Interviewer: The target is the bacterial transcription activator effector binding domain-containing protein from Enterococcus, possibly just one domain of it: METIRFIRLPKCKAITSGYAYNEEPFQKNGKLELFDSFWSKLDQSRVDNWYSRDYLMYGREQDAMIWYYAVPDDFDQDVSPWEVVELEGGLYACAAANAGSFKDEQQVYGEIKKYIADSERFILDERENHYDLCTVMTPSDAAEALGYSQIEIMVPVRIAEPDSLKK

The starting binder is a nanobody, numbered sequentially along its chain rather than by an antibody scheme: EVQLVESGGGLVQPGGSLRLSCAASGFSISTYTMAWFRQAPGKEREFVAESNPKGTTAYGASVVGRFTMSRDDSKNTVYLQMNSLRAEDTAVYYCAAKGKTPSGIWLQYWGQGTLVTVSS

Structure prediction before any mutation:
């Protein structure tokens, strides 16, 4: 049984790590570890710290991980060596999974995909560079106390259009 | 440099057995959830088994009772013992690892895969 939520993310600016290929993700001083250290310091200084605003995704064509940290529209700081990009946003079908379990993530992801495949109203949004997102929901100290963490798996979708409207 | 290198794949008859190994280098598996996935041609990757740092294991429904995953932290290696193999077990088998960054994000790394063919 699914507990799927639909979330619309706005178009926004984000700082990105760029793609991190298999040989980089877990290395000391690797790209993702350095990016983690960078955005975590930036995040500590913000007063609008209500939600996770970092998104990790797997780029299927690149076979690589990429990380984003969303910033306000008026953000203008120099973030070298990182880059600022725009995230298009859009509609996402979302569900929570146990972050420490491949099994649970695969099951939840499969449930989302099946829900969309069975739907007459939604279809996958397969635009170029518009991939699944995931974000950590459980703060680290809560995760230590509970013995598990949750992530939100977010699959991009759009509302299906009748063919007569495309003309 | 981080690597996961699978080995032990090959051709086997239905009802047979194989043991896969995945040797990790560049990091210690002792704090990582290790897993096996498989992908048959034209299909999505399917979860097969996982072992968390506490040694708790879990299995995919299609392999429960036939496959056994184990880990040897001292050798930095995980294993998949596959028994009672069937034609539908034919796939490329991938080793995977996921670990937690200091900020609490779970990152993952994948091996190159090893081919298992079950055929008469």
């Amino acid at each position: 049984m699914e507990t799927i939520r639909f979330i619309r993310l706005p178009k926004c600016k984000a700082i990105t790590s760029g793609y991190a290929y298999n040989e980089e993700p877990f290395q000391k001083n690797g790209k993702l570890e350095l990016f983690d250290s960078f955005w975590s310091k930036l995040d500590q200084s913000r007063v609008d710290n209500w939600y996770s605003r970092d998104y990790l995704m797997y780029g299927r064509e690149q076979d690589a991980m990429i990380w984003y940290y969303a910033v306000p529209d008026d953000f203008d700081q120099d973030v070298s060596p990182w880059e600022v990009v725009e995230l298009e946003g859009g509609l996402y079908a979302c569900a929570a999974a146990n972050a420490g379990s491949f099994k649970d993530e695969q099951q939840v992801y499969g449930e989302i995909k099946k829900y969309i495949a069975d739907s007459e109203r939604f279809i996958l949004d397969e635009r170029e560079n518009h991939y699944d997102l995931c974000t950590v929901m459980t703060p680290s100290d809560a995760a230590e106390a509970l013995g598990y963490s949750q992530i939100e798996i977010m699959v991009p979708v759009r509302i299906a259009e009748p063919d007569s409207l495309k003309k | 440099e981080v690597q996961l290198v699978e080995s032990g794949g090959g051709l086997v008859q239905p009802g047979g057995s194989l043991r896969l190994s995945c040797a990790a280098s560049g990091f210690s598996i002792s704090t990582y959830t290790m897993a096996w996935f498989r992908q048959a041609p034209g299909k999505e990757r399917e979860f097969v088994a996982e072992s968390n740092p506490k040694g708790t294991t879990a299995y995919g429904a299609s392999v429960v009772g036939r496959f056994t995953m184990s880990r040897d932290d001292s050798k930095n290696t995980v294993y998949l013992q596959m028994n009672s193999l069937r034609a539908e077990d034919t796939a490329v088998y991938y080793c995977a690892a996921k670990g937690k960054t200091p900020s609490g994000i779970w990152l993952q790394y994948w091996g190159q895969g090893t081919l298992v063919t079950v055929s008469s």

Designer: Every gain, loss and tie here, like every structure, is a computed estimate and not a measurement.

Interviewer: The first round combines p.Lys98Asn and p.Trp106Tyr, both in the binder's CDR3 loop. How does it fare?

Designer: It is inferior to the starting design by the score. Binder Lys98 forms a salt bridge with target Glu105 and a hydrogen bond to the backbone of target Ala99, while resting against target Phe102. Asparagine keeps only that last contact. Binder Trp106 lies against target Ala99 and Gly100, whereas tyrosine merely grazes target Ser149. Both positions lose contacts, so this round alone cannot divide the blame.

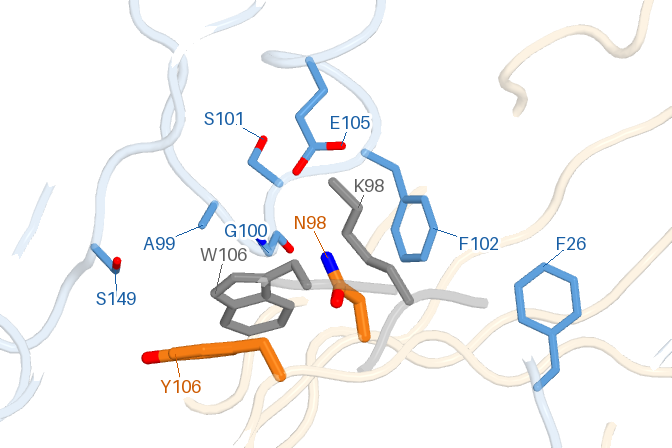
The changes p.Lys98Asn and p.Trp106Tyr near target Ala99, Gly100, Phe102, Glu105 and Ser149, with old side chains gray, new ones orange and target residues blue. These views use one predicted model apiece and draw its polar contacts as dashes; the text goes by what most predictions agree on, which may be fewer bonds.

Interviewer: What about p.Lys98Asn on its own?

Designer: The predicted effect is strongly negative. Asparagine touches target Gly100 and Phe102 and hydrogen bonds to the Gly100 backbone, but the links to target Ala99 and Glu105 are gone. A short, neutral amide probably cannot replace lysine's reach and charge. The contacts don't explain why the double change suffers less.

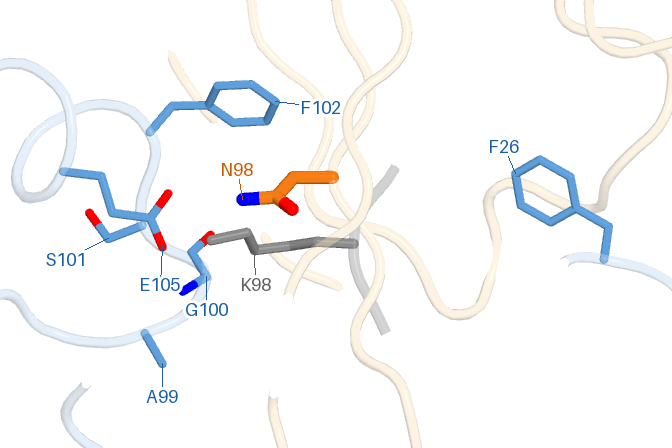
The change p.Lys98Asn among target Ala99, Gly100, Phe102 and Glu105.

Interviewer: Also in CDR3, what does p.Pro102Ser do?

Designer: It ties by the score, so the starting design remains the parent. Binder Pro102 only brushes target Asp36 and Ser140, and serine has similarly faint contact with target Glu33. Binder Lys98 gains contact with target Ser101, without evident benefit.

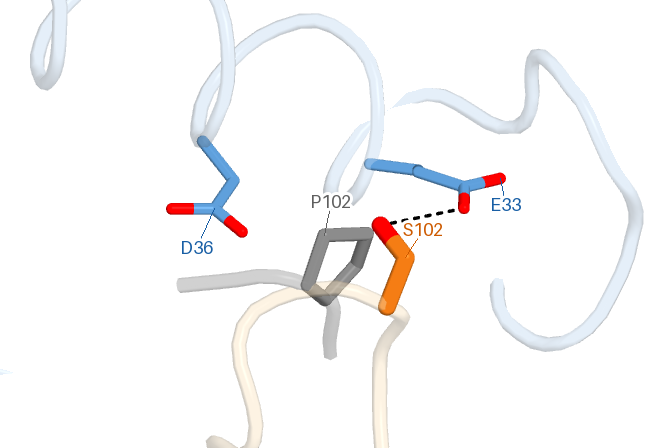
The change p.Pro102Ser beside target Glu33 and Asp36.

Interviewer: Next, p.Lys100Glu reverses a charge in that loop. What happens?

Designer: This design is superior by the score and becomes the parent. Either side chain just skims target Ser149, so direct contact doesn't explain the gain. Elsewhere, binder Val2 acquires a backbone-to-backbone hydrogen bond with target Asn22, and binder Trp110 meets target Tyr58, although binder Arg45 comes close to the likewise positive target Arg60. The benefit may be indirect, arising from how the nanobody settles.

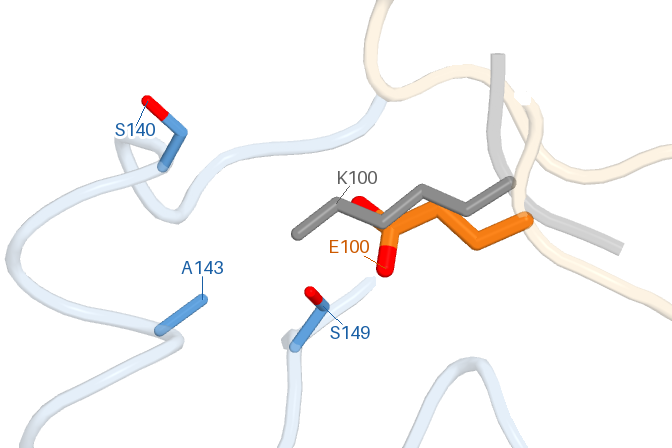
The change p.Lys100Glu with target Ser140, Ala143 and Ser149.

Interviewer: How about p.Ala96Leu with p.Gln108Trp, which enlarge side chains toward both ends of CDR3?

Designer: Together their predicted effect is negative. Both positions still touch target Phe102, but tryptophan lacks glutamine's hydrogen bond to target Glu105. Backbone hydrogen bonds from binder Val2 to target Asn22 and from binder Arg45 to target Gln106 also disappear. Extra bulk may crowd the space around the target's ring, though neither change is tested alone.

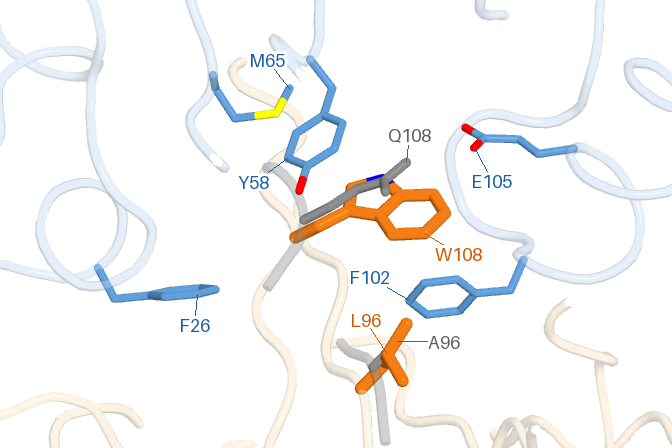
The changes p.Ala96Leu and p.Gln108Trp near target Tyr58, Met65, Phe102 and Glu105.

Interviewer: What comes of p.Gly99Phe, in the same loop?

Designer: By the score, it is inferior to the parent. Neither residue makes lasting contact with the target, yet binder Val2 loses its bond to target Asn22 and binder Trp110 leaves target Tyr58. Glycine permits backbone shapes that other residues resist, so the loop may depend on its flexibility or small size.

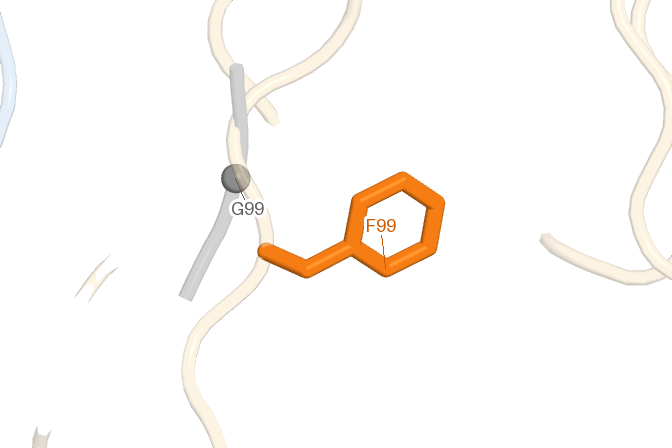
The change p.Gly99Phe, with no target residue near enough to draw.

Interviewer: And p.Lys98Asn, now in the parent carrying Glu100?

Designer: That design is far inferior by the score. Asparagine retains contact with target Phe102 but gives up the salt bridge to Glu105, the bond to the Ala99 backbone and the contact with Gly100, all on the target. The binder's Val2 bond and Trp110 contact go as well. Glu100 apparently does nothing to make the lysine dispensable.

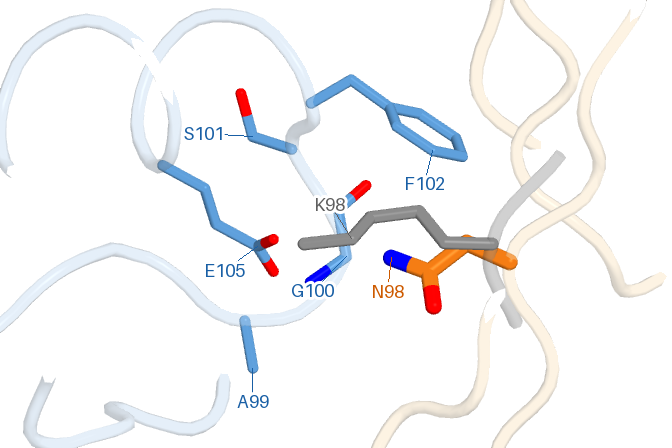
The change p.Lys98Asn beside target Ala99, Gly100, Ser101, Phe102 and Glu105.

Interviewer: What if that side chain is trimmed to a methyl group, with p.Lys98Ala?

Designer: The predicted effect is negative, though less so than with asparagine. Alanine also keeps only the contact with target Phe102. The nanobody shifts on the target, and binder Trp110 trades target Tyr58 for Phe102. That rearrangement might cushion the loss, but a methyl group supplies neither lysine's salt bridge nor its hydrogen bond.

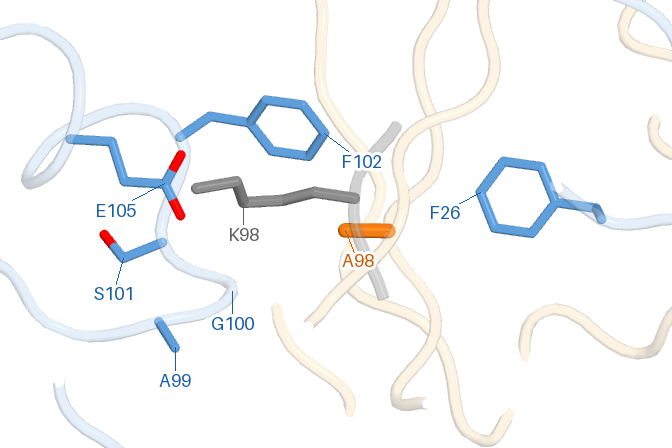
The change p.Lys98Ala with target Ala99, Gly100, Phe102 and Glu105.

Interviewer: Over in CDR2, how does p.Tyr59Gln compare?

Designer: It is level with the parent by the score and is not carried forward. This binder position hydrogen bonds to target Lys103 through its own backbone, which glutamine does too. That probably explains why the aromatic ring can go. A new contact between binder Ile105 and target Leu56 brings no clear advantage.

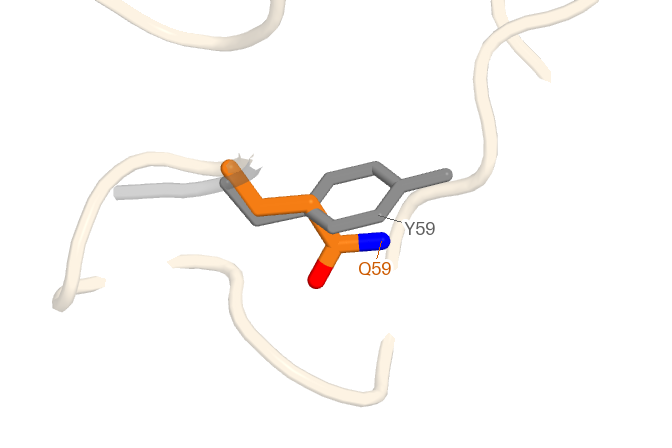
The change p.Tyr59Gln, with no target residue close enough to be shown.

Interviewer: The next round puts p.Ala35Asp in CDR1. What is the outcome?

Designer: It has a large negative predicted effect. In the parent, binder Ala35 sits against target Phe102. The variant cannot be placed reliably on the target, so its contacts are unknown. A likely cause is that aspartate brings a larger, charged group against a hydrophobic ring, where shedding its water would be costly.

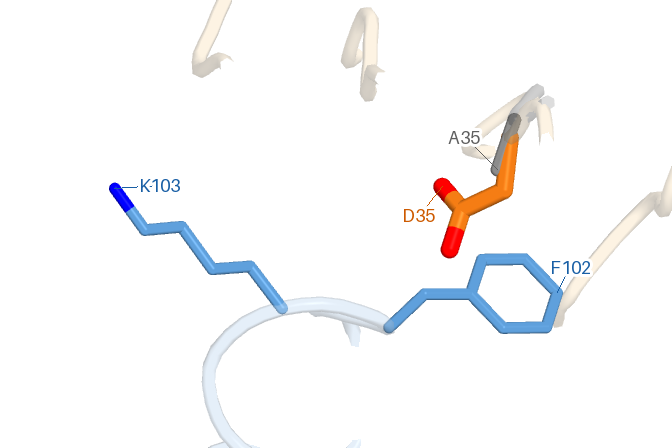
The p.Ala35Asp variant laid onto the parent's pose, with target Phe102 and Lys103.

Interviewer: Back in CDR3, what do p.Ile105Ala and p.Leu107Ile do together?

Designer: Their predicted effect is positive, and both join Glu100 in the new parent. Binder Ile105 touches target Phe26 and Trp67, while alanine keeps only Trp67. At binder position 107, isoleucine preserves leucine's contact with target Phe26. Binder Phe37 now meets target Gln106, and binder Tyr109 hydrogen bonds to the backbone of target Phe26. A slimmer hydrophobic surface may fit these aromatic residues more comfortably, but the credit belongs to the pair.

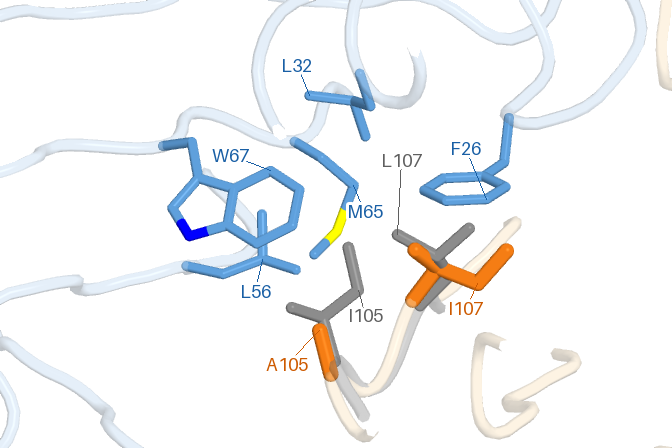
The changes p.Ile105Ala and p.Leu107Ile near target Phe26, Leu32, Leu56, Met65 and Trp67.

Interviewer: With those in place, how does p.Lys98Asn fare?

Designer: By the score, it is greatly inferior. Once more, asparagine touches target Phe102 but forfeits the interactions with target Ala99, Gly100 and Glu105. Binder Val2 gains contact with target Gln27, while binder Glu1 and Trp110 lose target Glu23 and Tyr58, respectively. The same penalty across different parents suggests that lysine's own interactions are what matter.

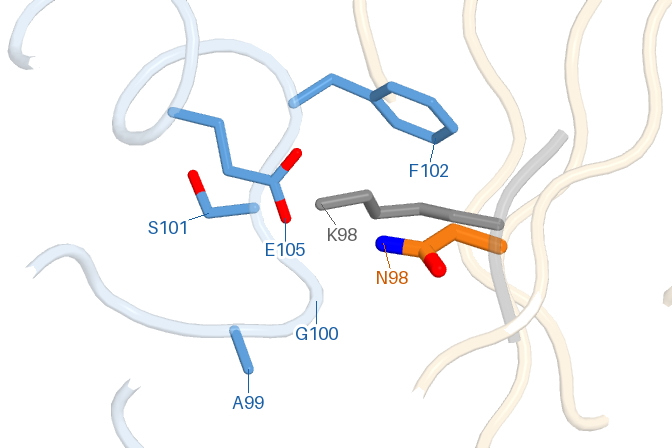
The change p.Lys98Asn alongside target Ala99, Gly100, Phe102 and Glu105.

Interviewer: What does p.Ser103Arg do, in the middle of CDR3?

Designer: It gives a design superior by the score, which becomes the parent. Serine hydrogen bonds to Asp36, in a target helix. Arginine lies against that aspartate and forms a salt bridge with it, while binder Trp106 gains contact with target Ser149. A long, positive side chain plausibly suits this acidic spot, though the gain need not come from the salt bridge itself.

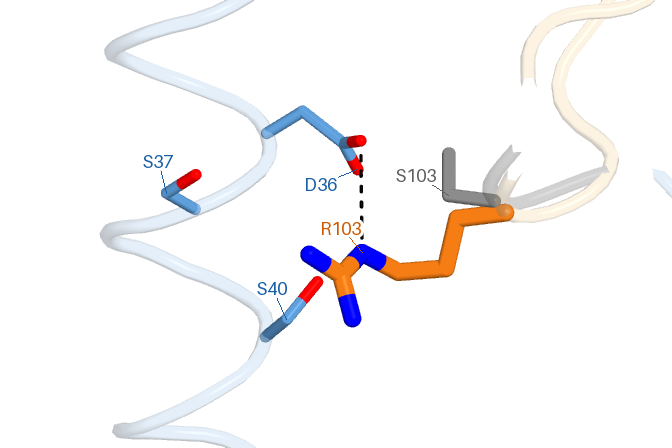
The change p.Ser103Arg beside target Asp36, Ser37 and Ser40.

Interviewer: And p.Tyr109Ser, at the end of that loop?

Designer: Here the predicted effect is negative. Tyrosine's hydrogen bond to the backbone of target Phe26 is lost, although serine touches that residue and hydrogen bonds to target Asn22. The neighbors rearrange too: binder Val2 loses its bond to target Asn22 and its contact with target Pro25, and target Phe26 exchanges binder Thr101 for binder Val2 and Tyr32. The new contacts seem not to repay the arrangement they displace.

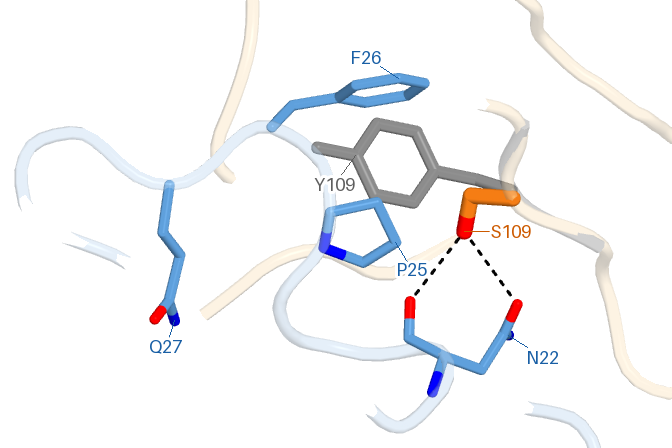
The change p.Tyr109Ser with target Asn22, Pro25, Phe26 and Gln27.

Interviewer: What happens with an aromatic residue in place of the CDR3 lysine, p.Lys98Tyr?

Designer: The result is far inferior by the score. Tyrosine touches target Gly100, Ser101, Phe102 and Glu105, and even hydrogen bonds to that glutamate. However, the salt bridge and the bond to the target Ala99 backbone are missing, and binder Arg45 loses its bond to target Gln106. Reaching the site appears insufficient without lysine's charged tip.

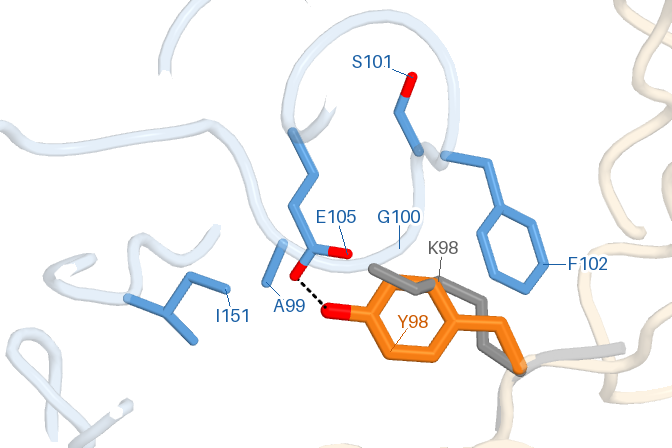
The change p.Lys98Tyr among target Ala99, Gly100, Ser101, Phe102 and Glu105.

Interviewer: How about p.Phe27Leu in CDR1?

Designer: The predicted effect is neutral, and the parent stays. Neither side chain engages the target consistently, which may be why one hydrophobic residue can replace the other. Binder Trp110 picks up contact with target Phe102, to no appreciable effect.

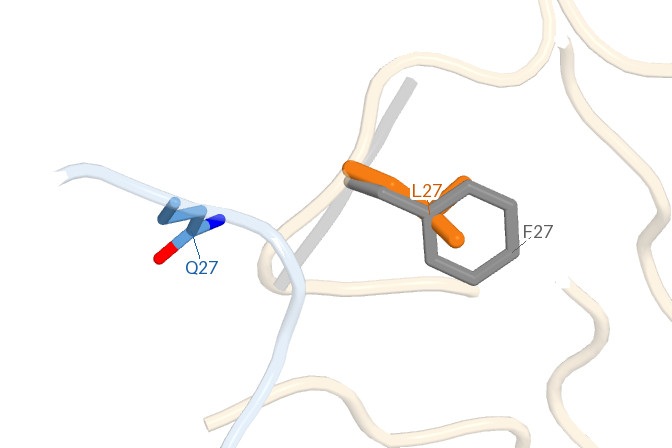
The change p.Phe27Leu near target Gln27.

Interviewer: What about exchanging one positive CDR3 residue for another, with p.Arg103Lys?

Designer: The two are about equal by the score, so arginine is retained. Lysine still rests against target Asp36 but makes no salt bridge in the model. This suggests that length and perhaps nearby positive charge matter more here than that particular bond.

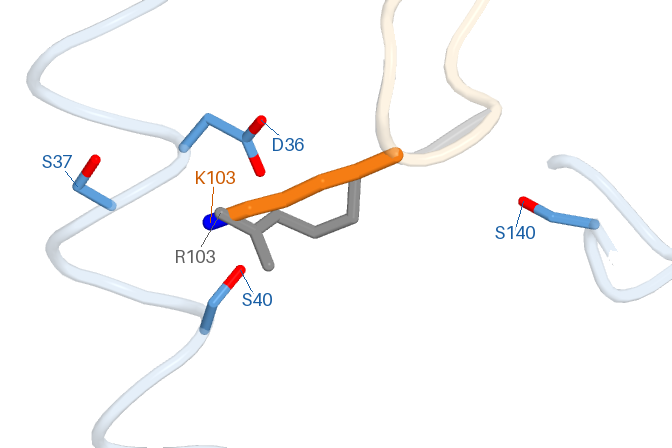
The change p.Arg103Lys with target Asp36, Ser37, Ser40 and Ser140.

Interviewer: Which design is best overall?

Designer: The one carrying p.Lys100Glu, p.Ser103Arg, p.Ile105Ala and p.Leu107Ile. It is far superior to the start by the score, and its interface is predicted with confidence. Its sequence is: EVQLVESGGGLVQPGGSLRLSCAASGFSISTYTMAWFRQAPGKEREFVAESNPKGTTAYGASVVGRFTMSRDDSKNTVYLQMNSLRAEDTAVYYCAAKGETPRGAWIQYWGQGTLVTVSS

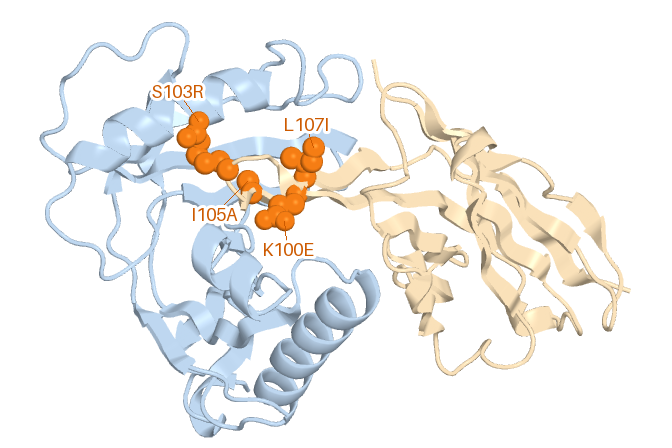
The whole final complex, with the target pale blue, the binder pale orange and side chains that differ from the start as orange spheres.

Interviewer: So what does this target want from a binder?

Designer: The predictions favor a close fit around target Phe102, supplied by binder Ala35, Phe37, Phe47, Ala96, Lys98 and Gln108. Lysine at 98 is the clearest preference: it links the target's Ala99 backbone and Glu105, and asparagine, alanine and tyrosine all fall short. Binder Thr33 and Glu50 add hydrogen bonds to the same stretch of target, though no round tests them.

Further along CDR3, the predictions favor glutamate over lysine at binder position 100, and a long, positive side chain at 103, facing target Asp36. They also favor binder Ala105 and Ile107 as a pair, against target Trp67 and Phe26, and tyrosine over serine at binder position 109. The binder's positions 27, 59 and 102 tolerate the substitutions tried.

They argue against aspartate at binder position 35, enlarging 96 and 108 together, and putting a bulky ring in place of binder Gly99. Above all, they disfavor giving up binder Lys98, even for a residue that makes new contacts of its own.